# Reading a minibinder's interface with a LuxR-family regulator

Our starting design is a 71-residue minibinder that lays its third helix against a two-component transcriptional regulator of the LuxR family, from Rhodocyclales.

Target sequence: MDNDERLRDERLCVFLIDDDASVRDSLSLLLGIRGYATRVFDSADAFLHAAGEGGDAWAGCVLTDIRMPGLSGLDLQRVAAENGMPLPFVVMSAHGDAAAARQAFRQAAIDFLEKPFDDADLFAAIEQAFGRERQRLAAVRREHTVSGRLAALTEREREVCDLMVQGLSNHEIAARLGISHRTAQVHRGRVMQKMDAGSLAALIAACREG

Starting design: MSRQLREAEDMSEWQYRRASARARRLYRRLQRMNDDDDDDDDDDEEREEVREELLRLARLLLLYPWLRQRR

The binder's L54, L55, A58, L62 and P65 follow a target helix from I33 back to S22, with Y27 reaching in from the binder's second helix. Binder W66 rests against the target loop K115 to F117, while binder R59 pairs with target D119. Every structure and outcome here is a computer prediction, with nothing measured at the bench. Each mutant is compared with the parent sequence, the best design up to that point.

## 1. P65A

P65A outperforms the starting design in silico and becomes the parent sequence. Alanine touches target S22 and V23 just as proline did, and binder R68 gains a hydrogen bond to S22, though binder L61 loses one to the target's S26. Alanine probably suits the helix better, since it restores the backbone NH that proline lacks.

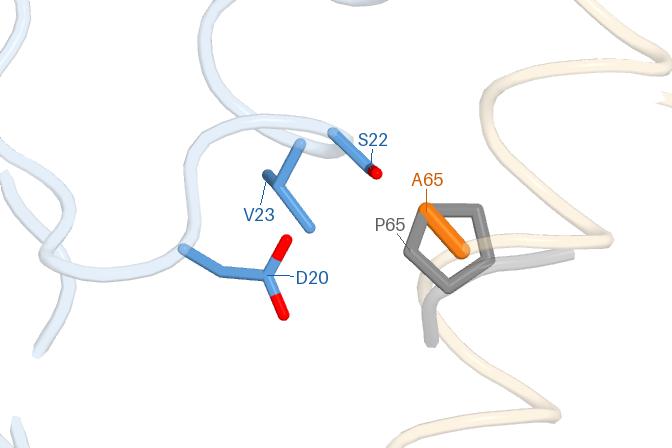
P65A beside target D20, S22 and V23, with the old side chain gray, the new one orange and target residues blue. In every panel, a dashed line is a polar contact in that particular model; the discussion ignores those that don't recur across predictions.

## 2. L30W/L55R

This pair outperforms the parent sequence in silico, and we carry both mutations forward. In the second helix, W30 reaches target I33, where leucine made no lasting contact. R55 keeps leucine's contact with I33 and adds a salt bridge to target D119. Arginine offers both a greasy stem and a charged tip, but either mutation could account for the gain.

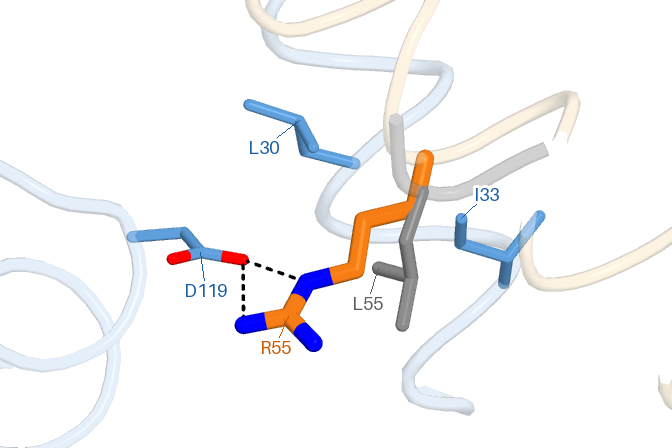
L55R with target L30, I33 and D119.

## 3. R51N/L62D

R51N/L62D underperforms severely in silico, and the binder can no longer be placed reliably. R51 only grazed target I33, whereas L62 sat against target V23, S26 and L27. Burying a charge among those mostly nonpolar residues is the likelier problem, although the mutations are not tested apart.

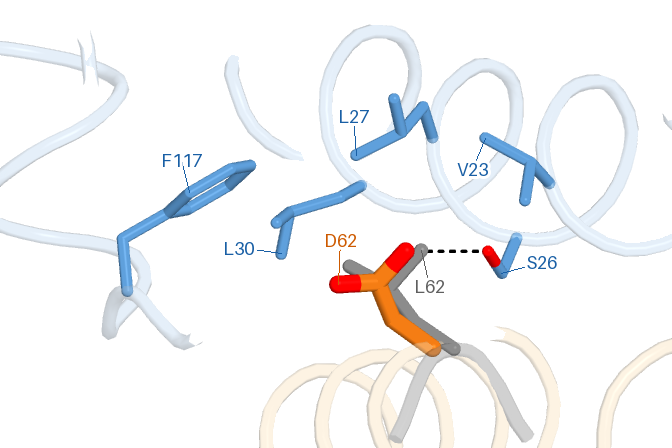
L62D with target V23, S26, L27, L30 and F117.

## 4. R55M/L62Q

In silico, this mutant underperforms by a wide margin. M55 touches target L30, I33 and F123 but gives up the salt bridge to D119. Q62 keeps only target L27 of leucine's partners. The lost charge pair and the polar amide in a greasy site may both contribute.

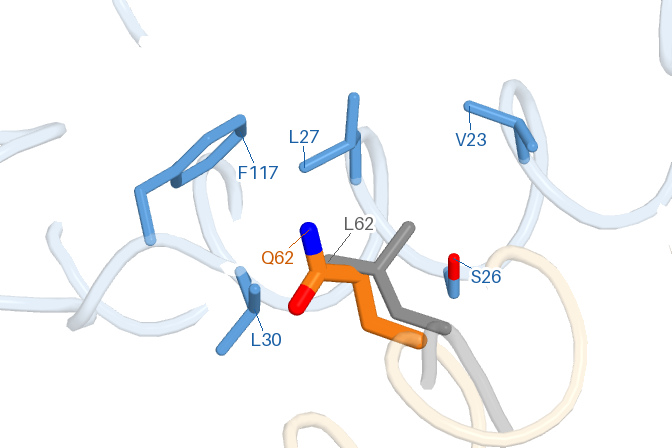
L62Q with target V23, S26, L27, L30 and F117.

## 5. A65W/R68H

A65W/R68H falls far below the parent sequence in silico. Tryptophan spreads over target D20, S22 and V23 and hydrogen-bonds to D20, but histidine loses arginine's links to D20 and S22. Binder L62 and Q69 also lose hydrogen bonds, so the bulky ring may be unseating the helix.

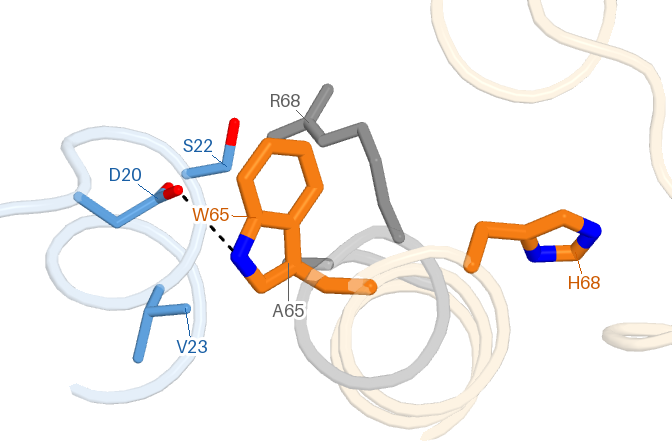
A65W/R68H near target D20, S22 and V23.

## 6. W66F

W66F performs on a par with the parent sequence in silico and is not adopted. Phenylalanine keeps the contacts with target K115, P116 and F117 and adds V23. The smaller aromatic ring seems sufficient for this loop.

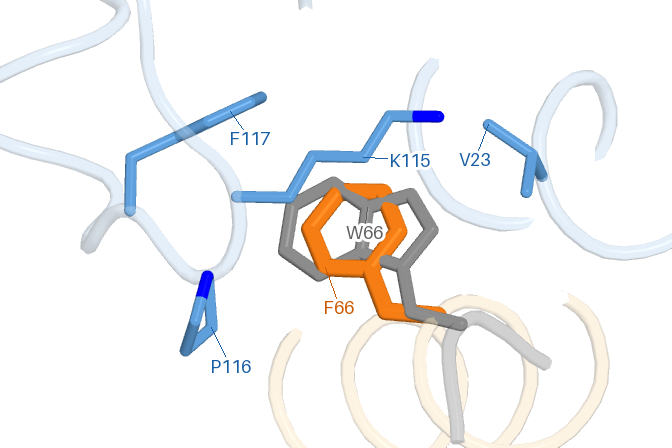
W66F against target V23, K115, P116 and F117.

## 7. Y64W

With Y64W, performance in silico is essentially unchanged, so tyrosine stays. It has no consistent contact with the target, and tryptophan merely brushes target S22. This position appears too peripheral for a larger ring to matter.

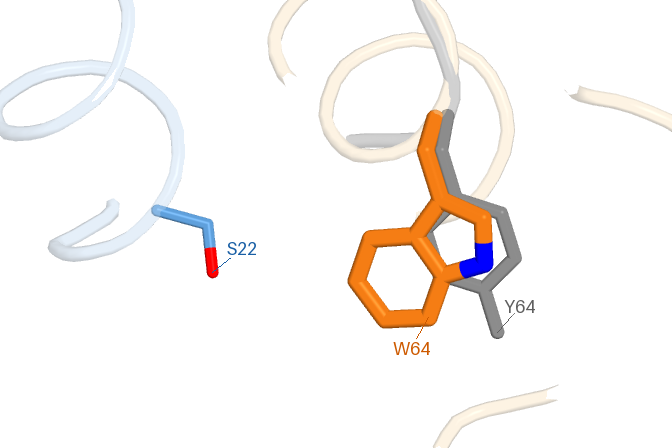
Y64W near target S22.

## 8. A23L/Y27E

A23L/Y27E roughly matches the parent sequence in silico, and we leave it behind. Both positions, in the second helix, face target L29. Leucine makes fuller contact than alanine did, and glutamate still touches L29, presumably through its methylene groups. A gain at one position could be masking a loss at the other.

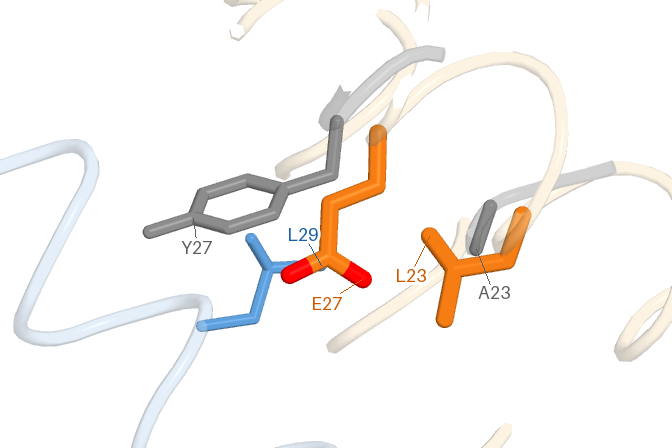
A23L/Y27E around target L29.

## 9. L63V/Q69M

Here the mutant underperforms in silico. Valine loses leucine's faint contact with target P116. Methionine lies against target D20 but cannot replace glutamine's hydrogen bond to it. An acidic neighbor plausibly prefers the polar partner, though valine's weaker helix propensity could also matter.

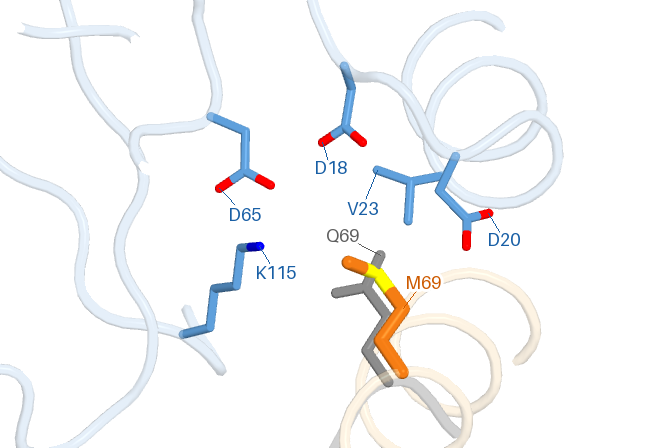
Q69M with target D18, D20, V23, D65 and K115.

## 10. L61M

L61M makes no appreciable difference in silico, and leucine remains. Leucine skims target S26, and methionine skims both S26 and L29. Neither engages the surface closely, which may explain the tolerance.

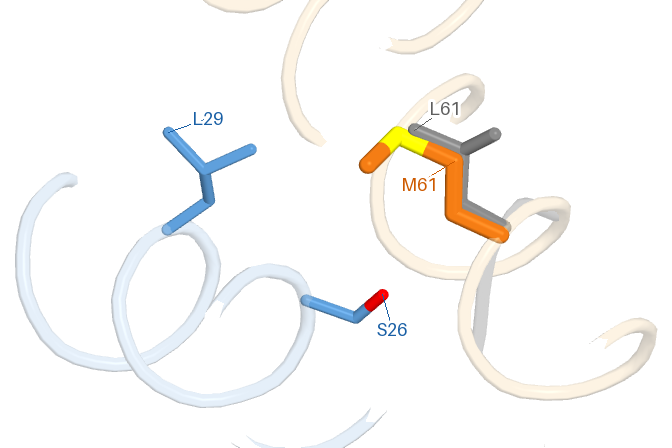
L61M beside target S26 and L29.

## 11. L54W/A58R

L54W/A58R underperforms drastically in silico, leaving no trustworthy model of the complex. In the parent sequence, L54 touches target I33, and A58 sits against target L29 and L30. Two larger side chains, one of them charged, probably cannot fit where the helices approach so closely.

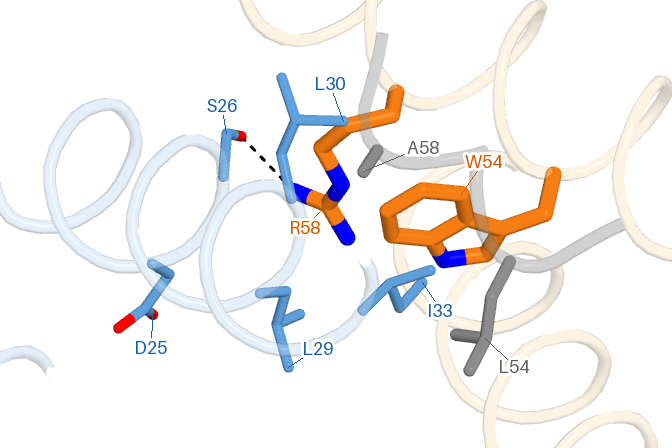
L54W/A58R with target D25, S26, L29, L30 and I33.

## 12. L54Y/A58L

The parent sequence plainly outperforms L54Y/A58L in silico. Tyrosine still meets target I33, and leucine meets target L29 and L30. However, binder Y27 loses target L29, and binder L62 loses its backbone hydrogen bond to target S26. Even uncharged bulk seems to disturb the fit, though we cannot say which position is responsible.

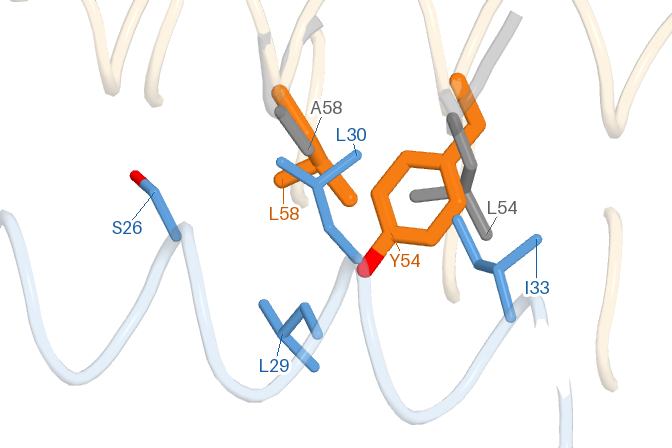
L54Y/A58L with target S26, L29, L30 and I33.

## 13. L54I/W66F

L54I/W66F outperforms in silico and becomes the new parent sequence. Isoleucine touches target L29 as well as I33. F66 again adds target V23 to its loop contacts, and binder Q69 gains a hydrogen bond to target K115. Because W66F alone was neutral, the gain points to L54I, by itself or in concert with F66. Its branched shape may fit this patch better without adding volume.

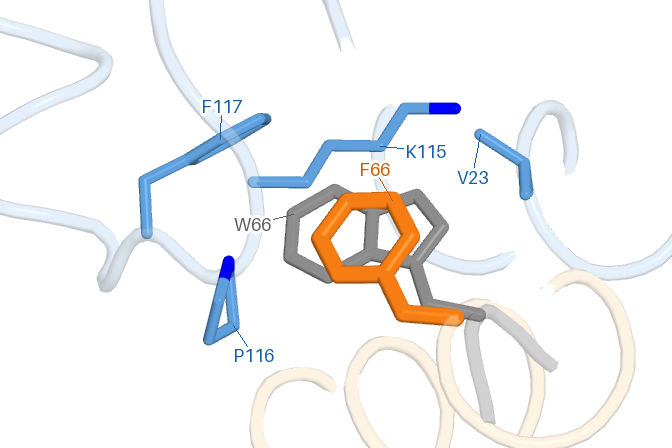
W66F amid target V23, K115, P116 and F117.

## 14. E13D/R24K

These mutations leave performance in silico about level, and neither is kept. Position 13 stays clear of the target with either acid. K24 forms a salt bridge with target D25, which arginine only grazed. That brings no evident benefit, perhaps because water competes for such charges.

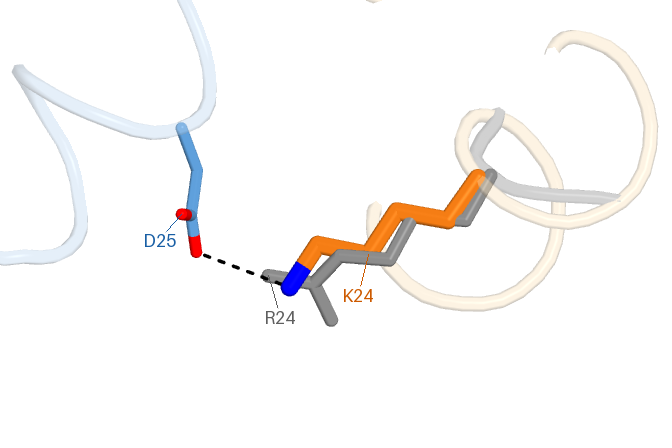
R24K next to target D25.

## 15. R68M

R68M ties with the parent sequence in silico, so arginine stays. In this background R68 has only a glancing contact with target S22, and methionine has none that persists. That tolerance hints that A65W did the damage in mutant 5, although both the background and the replacement differ.

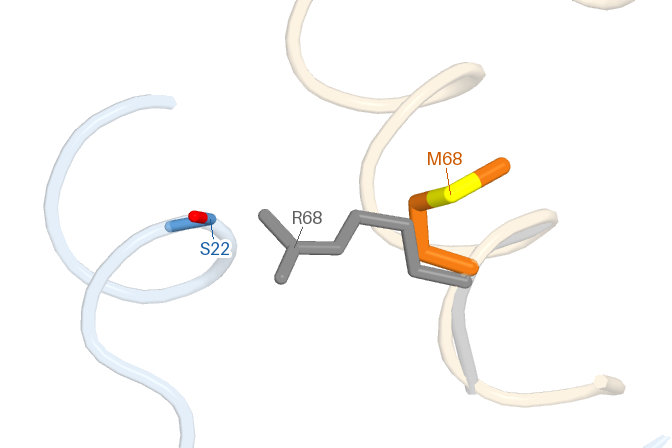
R68M near target S22.

## 16. Y27W/R51W

This mutant underperforms heavily in silico. W27 keeps tyrosine's contacts with target L29, G32 and I33, while W51 retains I33 and adds a hydrogen bond to its backbone. Meanwhile binder W30 loses both G32 and I33, suggesting that the new rings crowd it out.

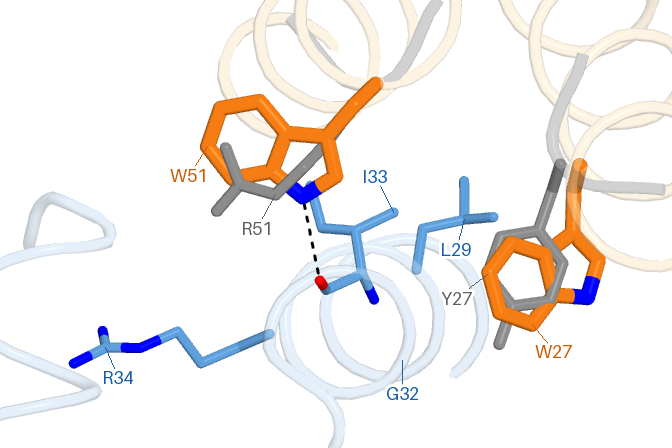
Y27W/R51W with target L29, G32, I33 and R34.

## 17. Y27W/R51F

Y27W/R51F also underperforms in silico, but less steeply. W27 has the same partners, F51 touches target I33, and binder W30 loses only target G32. The sole difference from the previous mutant is the smaller ring at 51, which fits the crowding explanation. The cost of Y27W itself remains unknown.

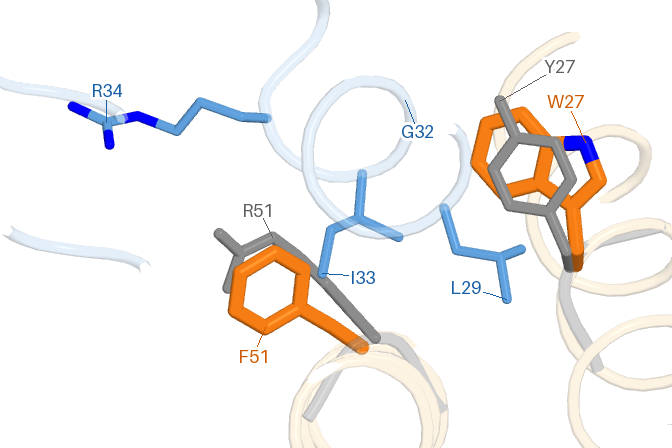
Y27W/R51F with target L29, G32, I33 and R34.

## 18. W30L/I54Q

In silico, W30L/I54Q underperforms sharply. Returning to leucine at 30 forfeits target G32 and I33, and glutamine at 54 loses target L29. Binder Y27 and R51 also slip off I33, and the salt bridge from binder R55 to target D119 disappears. Together, the mutations seem to loosen the whole cluster around I33.

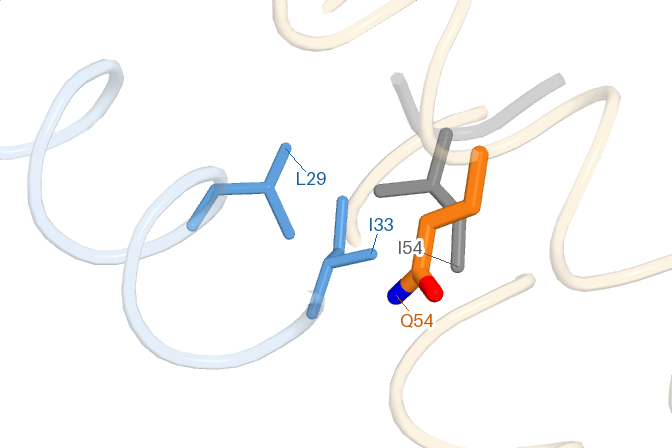
I54Q with target L29 and I33.

## What this target wants from a binder

The best design is mutant 13, which carries L30W, L54I, L55R, P65A and W66F. It far outperforms the starting design in silico, and its interface is predicted with confidence.

Final design: MSRQLREAEDMSEWQYRRASARARRLYRRWQRMNDDDDDDDDDDEEREEVREEIRRLARLLLLYAFLRQRR

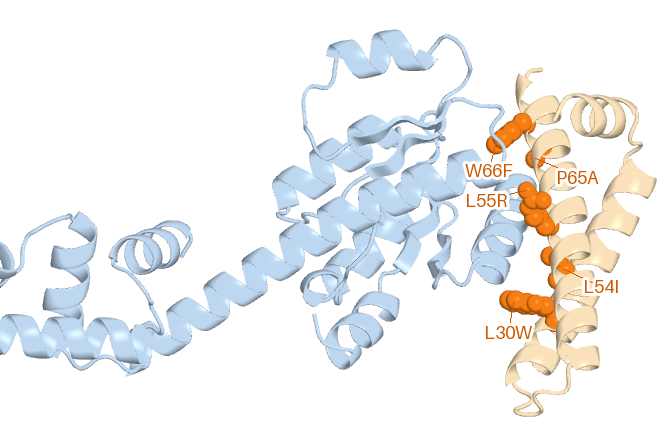
The whole final complex, with the target pale blue, the binder pale orange and side chains that differ from the start as orange spheres.

The predictions favor a closely fitted, nonpolar stripe on the binder's third helix: isoleucine at 54, alanine at 58 and 65, and leucine at 62, covering target V23, L27, L29, L30 and I33. Binder Y27 and W30 cover the target helix around G32 and I33, and an aromatic ring at 66 meets the target's K115 to F117 loop. Alongside, the favored design pairs binder R55 and R59 with target D119, and binder Q69 with target D20 and K115. Binder positions 61, 64 and 68 tolerate the changes tried.

The things to avoid are inferred mostly from paired mutations: polar side chains at binder positions 54 and 62, extra bulk at 54, 58 and 65, and additional large rings crowding target I33. Across these predictions, side chains that fit without displacing their neighbors do better than those that simply reach more of the target.